The target is a NUDIX hydrolase from Bacillaceae.

Target sequence: MYLYGPLAGSFTVMEKESKFLLCYNTYRKQWELPAGKREENETPRECAVRELYEETGQRPAELDFLGLMKLEKSDGEIKYNPVYYGQLAKLLPFSENEETDQIMLWDLSADIGTMDKIDRKLLQVVAGNL

Starting minibinder sequence: GKDTLYPALKIGDKINLLAIIRLSDDDDEDKDEVKIAVVPLAGNEDDLDEMAKKMDEAIKKIFGVEN

This is the structural model for those sequences.
């Protein structure tokens, strides 16, 4: 299978009762969408499911593929990030780990401090078009 | 209204996000050179090469330039 341009890691937008799941990255010290790089032989969907569970402890029944986010970096590098969406019926227990020490459901308006700029824009686009 | 965050866009054709995010040297979010459009494209995750190609064609059509 040949992919147009470099396919990068998967993002997941999870919604519960009109709020969106975020995780706090302990190294970057900011709120982020669940996301991470694919492992060898992992499909974009498998990556989304694995990273979502590792970072937040959540296991939704289904994830919908929404599409690709194309990013162009300042040095001209181009990446395409698969984006998935799902709804949570229940918020499963979360235990902090080396990468993530908090999760939250954000209503898109509360002041939550620092959030990754790309993740915020992606969430705004997804929420505005769902 | 605001409760339109719902399945209507997820039933049938999937939404194919079209986001071009340029990280400027000047970290001014209000002045970022980011052009964003959501373009519904026929396709699925089983053929991401085709989807990326269609995305790039739509970007060129909408904004006139591919980067």
């Amino acid at each position: 299978m040949y992919l147009y341009g470099p396919l990068a890691g998967s993002f997941t937008v999870m919604e519960k009762e009109s709020k969106f799941l975020l995780c706090y990255n302990t190294y970057r010290k900011q709120w982020e969408l669940p996301a991470g790089k694919r492992e060898e032989n992992e499909t974009p969907r498998e990556c989304a499911v694995r990273e979502l569970y590792e970072e937040t402890g959540q296991r939704p029944a289904e994830l919908d593929f929404l599409g690709l986010m194309k990013l162009e970096k300042s040095d001209g590098e181009i990446k395409y990030n698969p984006v998935y969406y799902g709804q949570l019926a229940k918020l499963l227990p979360f235990s902090e780990n080396e990468e993530t020490d908090q999760i939250m459901l954000w209503d898109l308006s509360a002041d939550i401090g620092t959030m990754d700029k790309i993740d915020r824009k992606l969430l705004q686009v997804v929420a505005g078009n769902l | 209204g605001k409760d339109t965050l719902y399945p209507a866009l997820k039933i049938g054709d999937k939404i194919n996000l079209l986001a071009i995010i340029r990280l400027s040297d000047d970290d001014d979010e209000d002045k970022d050179e980011v052009k964003i459009a959501v373009v519904p494209l026929a396709g699925n995750e089983d053929d991401l090469d085709e989807m990326a190609k269609k995305m790039d064609e739509a970007i060129k059509k909408i904004f006139g330039v591919e980067n």

All structures and binding outcomes described here are computed predictions, and none comes from an assay.

## Mutant 1

The starting design, which serves as the first reference, receives L17S in its second strand, E45K in a loop and A52S in its helix. It has no reliable placement on the target, so the old residues have no assignable contacts. The edits are a predicted loss for binding. The mutant also lacks a reliable placement, leaving the decline unexplained.

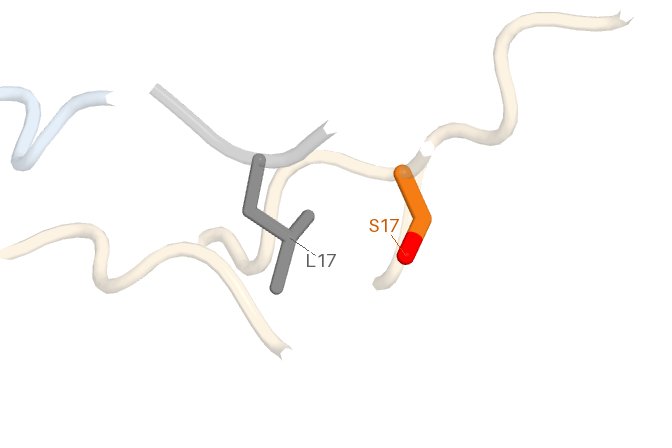
L17S, with the old binder overlaid on the new pose and no target residue near enough to draw; close-ups show old side chains in gray, new ones in orange and target residues in blue. In every panel, a dashed line is a polar contact in that particular model; the text counts only contacts that most of the models share.

## Mutant 2

Y6I lies in the first strand, E45D in a loop and M55I in the helix, all at positions without known partners. Predicted target binding is preserved. Binder D45 forms a salt bridge with target R45, rests against F65 and Y84, and hydrogen-bonds to Y84. Binder I55 meets target L68, while I6 finds no lasting partner. These contacts bring no clear advantage, and the reference stands.

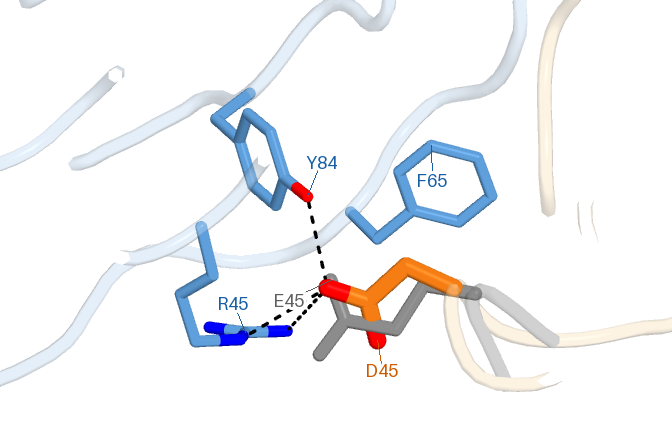
E45D with target R45, F65 and Y84.

## Mutant 3

E29R reverses a loop charge, while A52E and D56K alter charges on the helix of the still unplaced reference. The edits are expected to leave the binder holding the target less tightly. No dependable pose emerges, so the loss cannot be traced to any contact.

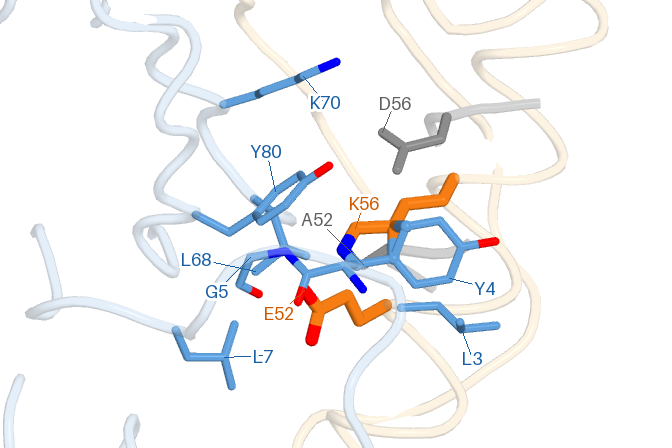
D56K and A52E with target L3, Y4, G5, L7, L68, K70 and Y80.

## Mutant 4

I21V and R22I change the second strand and D27E lengthens a loop side chain, again where no partners can be assigned. This variant is predicted to bind about as well as the reference. Binder V21 and I22 only graze target K70, and E27 makes no persistent contact, probably too little to anchor the binder.

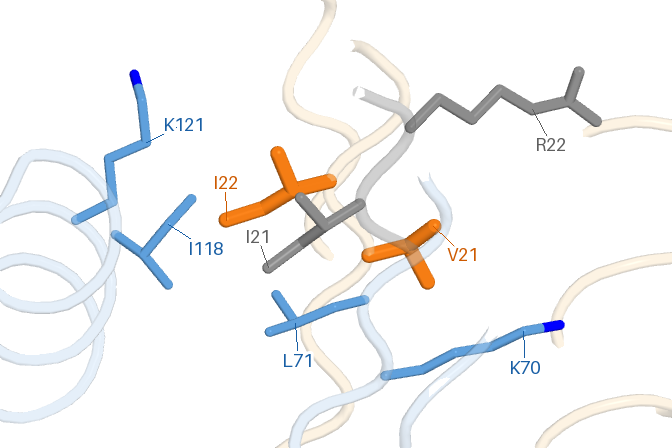
I21V and R22I, with the old binder overlaid on the new pose, beside target K70, L71, I118 and K121.

## Mutant 5

K14R and D27N fall in loops and L17Q in the second strand, none with established contacts. The combination makes little difference to predicted binding. The pose remains uncertain, and the edits are not kept.

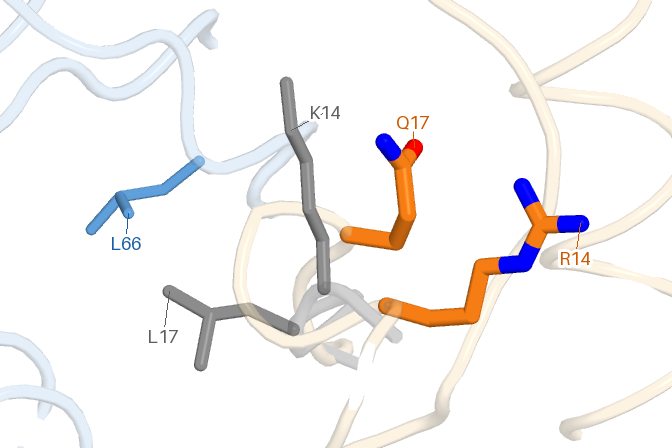
L17Q and K14R, with the old binder overlaid on the new pose, beside target L66.

## Mutant 6

N16I and I21Y in the second strand and D56F in the helix replace residues whose partners are unknown. Modelled target binding is diminished. Despite the added hydrophobic and aromatic surface, the binder finds no convincing position, and the cause of the loss is unclear.

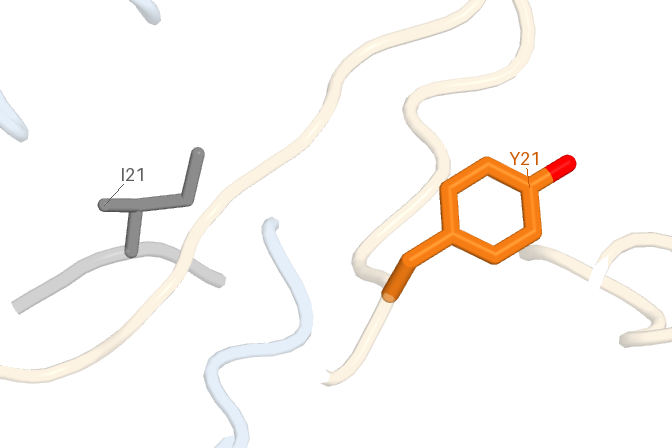
I21Y, with the old binder overlaid on the new pose and no target residue near enough to draw.

## Mutant 7

P7L replaces a first-strand proline that has no assignable contacts. This single edit is predicted to leave the binder holding the target far more tightly. The complex now has a well-defined pose, with binder L7 nestled against target M69, L122 and V125.

Two effects probably combine. Leucine offers a branched hydrocarbon to this nonpolar patch, and it removes proline, whose constrained backbone and missing amide hydrogen suit a β-strand poorly. A more regular strand could pair better with the target's own. This mutant becomes the reference.

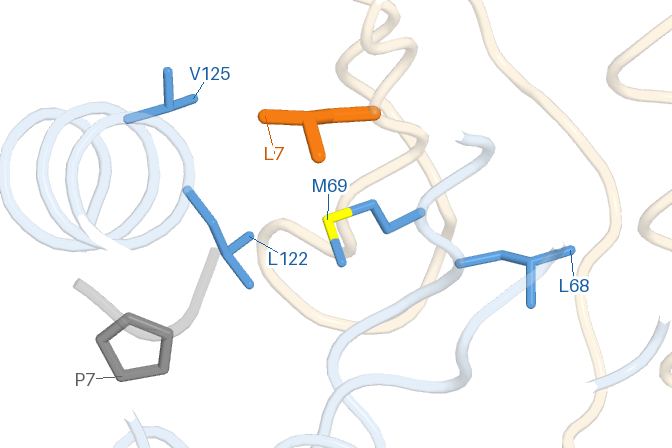
P7L with target L68, M69, L122 and V125.

## Mutant 8

I11L, L17I and E45D are applied together. In the reference, binder I11 brushes target N129 and L17 rests on it. Binder E45 forms a salt bridge with target R45, lies against F65 and hydrogen-bonds to Y84. The variant is predicted to bind about the same. Binder L11 and I17 both contact target N129, and D45 keeps the glutamate's interactions while also packing against Y84. The swaps preserve each residue's chemistry, which may explain their small effect.

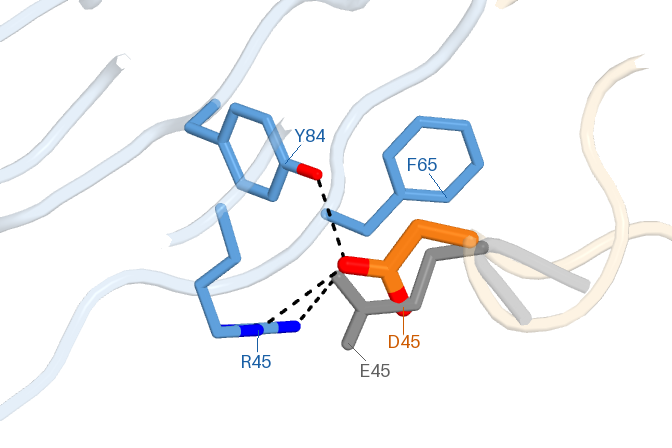
E45D in mutant 8, with target R45, F65 and Y84.

## Mutant 9

I11L and E45D, at the sites just described, are joined by D56N in the helix. Binder D56 forms a salt bridge with target K70 and both hydrogen-bonds to and leans on Y80. The set is neutral for predicted binding. Binder N56 hydrogen-bonds to target K70 and Y80, L11 skims N129, and D45 behaves as before. A neutral hydrogen-bonding group may therefore stand in for the charge at position 56.

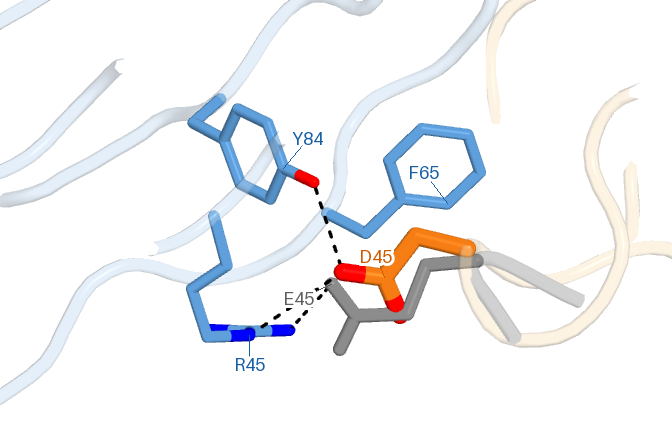
E45D in mutant 9, with target R45, F65 and Y84.

## Mutant 10

E45D alone shortens the binder side chain that meets target R45, F65 and Y84. Computed target binding is maintained. The salt bridge and hydrogen bond survive, and the extra packing against target Y84 brings no evident benefit. Either acid appears able to reach this site, and the reference remains the P7L design.

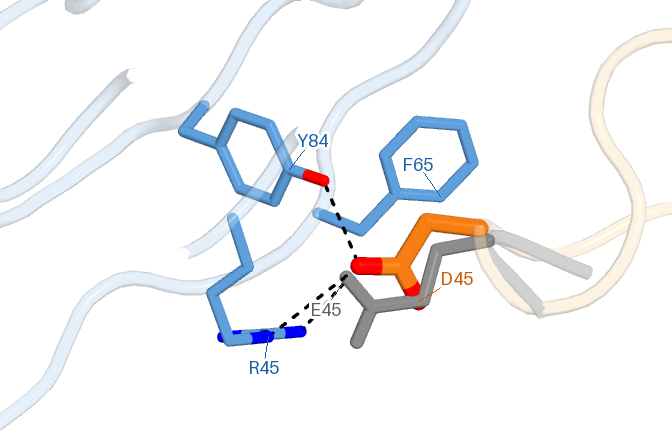
E45D alone, with target R45, F65 and Y84.

## Mutant 11

D49F replaces a helix aspartate that touches target L3 and hydrogen-bonds to its backbone. The edit is expected to leave the binder holding the target just as tightly. Binder F49 has no steady partner. Elsewhere, binder E45 gains packing against target R45 and Y84, while binder M51 loses target G67. The aspartate's hydrogen bond seems dispensable.

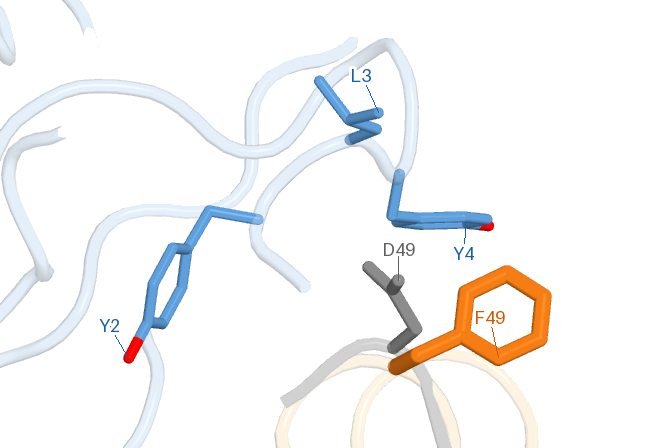
D49F with target Y2, L3 and Y4.

## Mutant 12

D49Y puts tyrosine in place of the same aspartate beside target L3. This variant is predicted to bind much as the reference does. Binder Y49 reaches the target's L7, and binder M51 again loses target G67. Since neither aromatic ring shifts the outcome, position 49 probably contributes little.

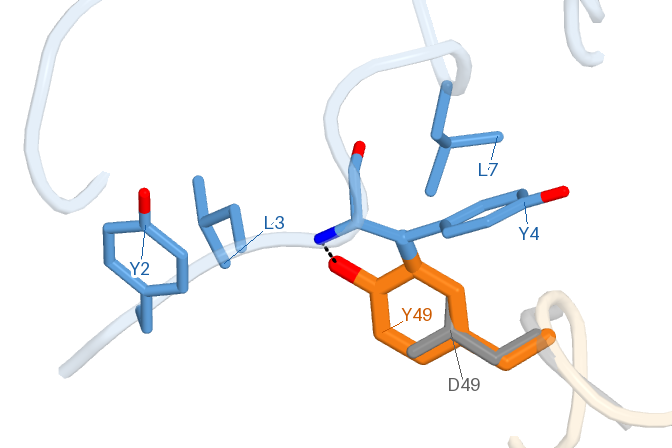
D49Y with target Y2, L3, Y4 and L7.

## Mutant 13

L7S is combined with E45D and D49A. Binder L7 sits against target M69, L122 and V125, E45 pairs with target R45, and D49 contacts target L3. Together the edits are a predicted loss for binding. Binder S7 only grazes target L68, M69 and V125, although binder L9 picks up V125. Binder D45 keeps its usual partners and A49 meets target Y4.

Small, polar serine is the likeliest cause, because it covers the nonpolar patch poorly and the other two positions have tolerated change. L7S is not tested alone, however.

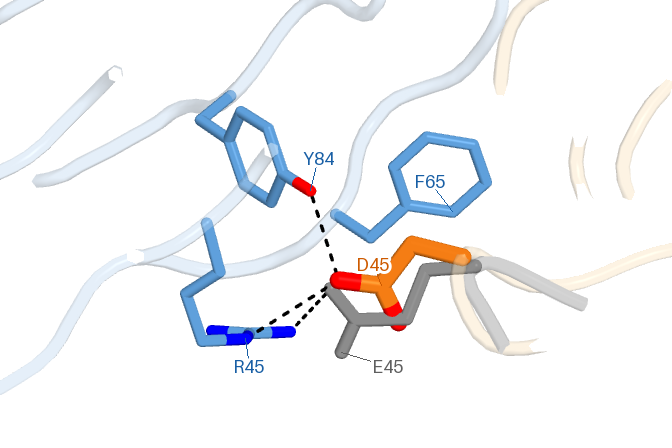
E45D in mutant 13, with target R45, F65 and Y84.

## Mutant 14

N16W and L17I in the second strand accompany E45D. Binder N16 has no lasting target contact, L17 rests on target N129, and E45 engages target R45, F65 and Y84. Predicted target binding is greatly enhanced, and all three edits enter the reference.

Binder W16 lies against target G67, where the lack of a side chain may leave room for a broad ring. I17 and D45 retain their predecessors' partners. Binder L9 trades target V126 for L122 and binder M55 gains target Y80, while binder K10 and L23 lose packing against target L66 and I118, respectively. The neutral result of mutant 8, which also carries L17I and E45D, points toward the tryptophan. No mutant isolates N16W, though, so the gain belongs to the combination.

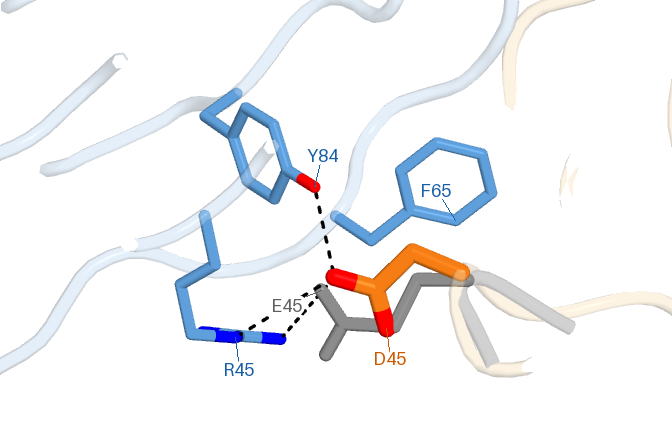
E45D in mutant 14, with target R45, F65 and Y84.

## Mutant 15

D3Y, T4K and L7P alter the first strand and the loop before it. Binder D3 forms a salt bridge with target K73 and hydrogen-bonds to the S74 backbone. Binder T4 pairs with target E72 through the main chain, and L7 covers the patch around target M69. The edits are expected to leave the binder holding the target far less tightly, and the defined pose disappears. The return of proline fits the lesson of mutant 7, but losing the acid and placing lysine near target K73 could also contribute.

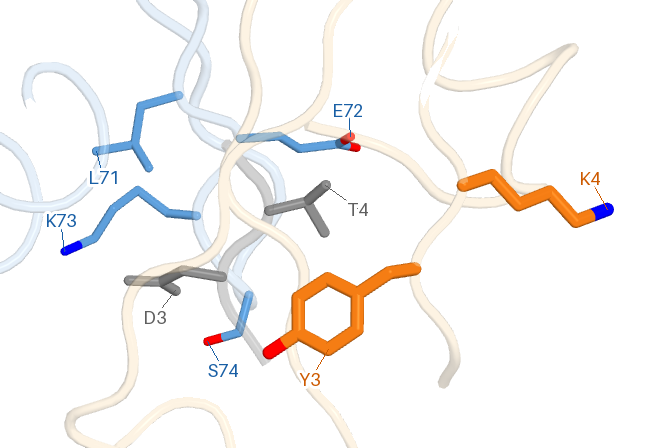
D3Y and T4K, with the variant overlaid on the earlier design's pose, beside target L71, E72, K73 and S74.

## Mutant 16

A8H enlarges a first-strand residue whose backbone hydrogen-bonds to that of target L68. The variant is predicted to bind about the same and is not kept. Binder H8 retains the bond, probably because main-chain pairing needs no particular side chain. Binder L9 and M51 gain target G67, while L9 loses target L66 and L122. Binder W16 also loses G67, so that contact alone is unlikely to explain the gain in mutant 14.

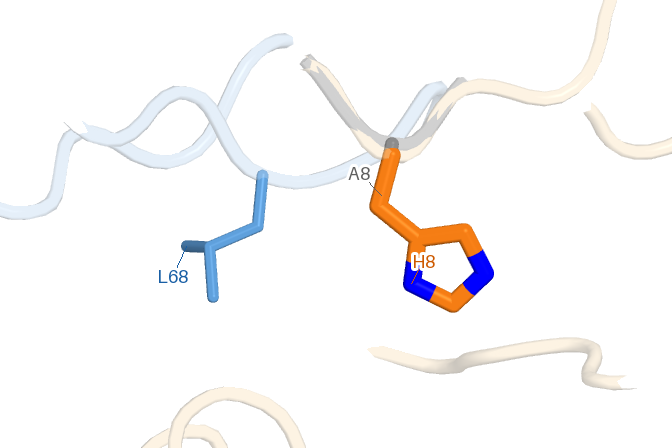
A8H with target L68.

## Mutant 17

L5F and Y6F in the first strand are combined with D45S. Binder L5 lies against target M69, I118 and K121. Binder Y6 packs and pairs backbones with target K70 and hydrogen-bonds to E72, while D45 engages target R45, F65 and Y84. The set is a large predicted loss for binding.

Binder F5 keeps the leucine's partners and adds target L71. F6 retains target K70 but, lacking a hydroxyl, loses the bond to E72. Binder S45 touches only target F65, and binder D3 loses its packing on target K73 and its bond to S74. Binder L9, W16 and L23 gain target V126, F65 and I118, respectively, though L9 loses L122. Lost polar bonds or crowding by F5 could be responsible, and the edits cannot be separated.

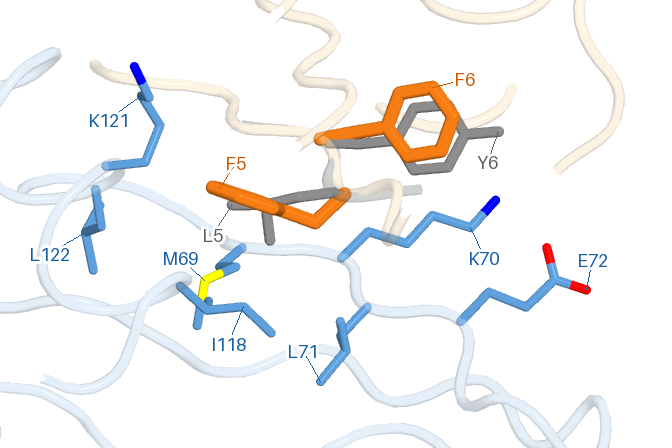
L5F and Y6F with target M69, K70, L71, E72, I118, K121 and L122.

## What the predictions favor

The best design is mutant 14, which carries P7L, N16W, L17I and E45D and is predicted to bind far better than the start.

Final sequence: GKDTLYLALKIGDKIWILAIIRLSDDDDEDKDEVKIAVVPLAGNDDDLDEMAKKMDEAIKKIFGVEN

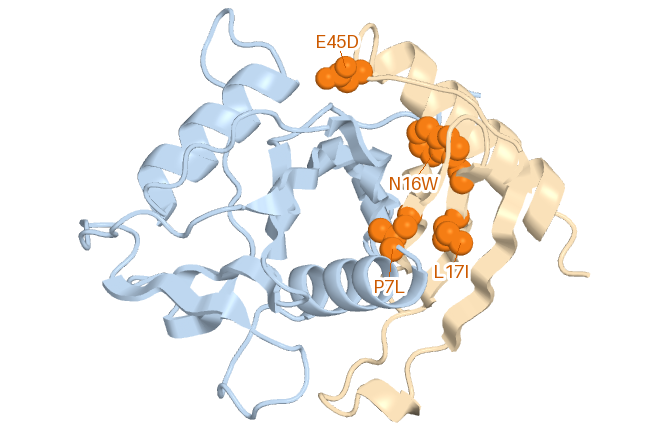
The final complex, with the target in pale blue, the binder in pale orange and the side chains that differ from the start as orange spheres.

The predictions favor a binder that extends the target's β-sheet, with binder T4, Y6, A8 and K10 pairing backbones with target E72, K70, L68 and L66. Between them, leucines at binder positions 5, 7 and 9 cover the nonpolar surface around target M69, I118, L122 and V125, with the clearest evidence at position 7. Tryptophan at binder position 16 is favored as part of the combination tested. On the binder's helix, L48, M51 and M55 supply hydrophobic cover for target F65, L68, Y80 and P82.

Around this core, binder acids meet target bases: D3 with K73, E29 with R120, D32 with K117 and K121, D45 with R45, and D56 with K70. Glutamate serves about as well at position 45, asparagine appears tolerated at 56, and side chains at 8 and 49 have some latitude.

The main thing to avoid is proline at binder position 7, and probably a small polar residue there too. On the weaker evidence of combined edits, the predictions also discourage removing the acids at 3 and 45, enlarging L5 or dropping the Y6 hydroxyl.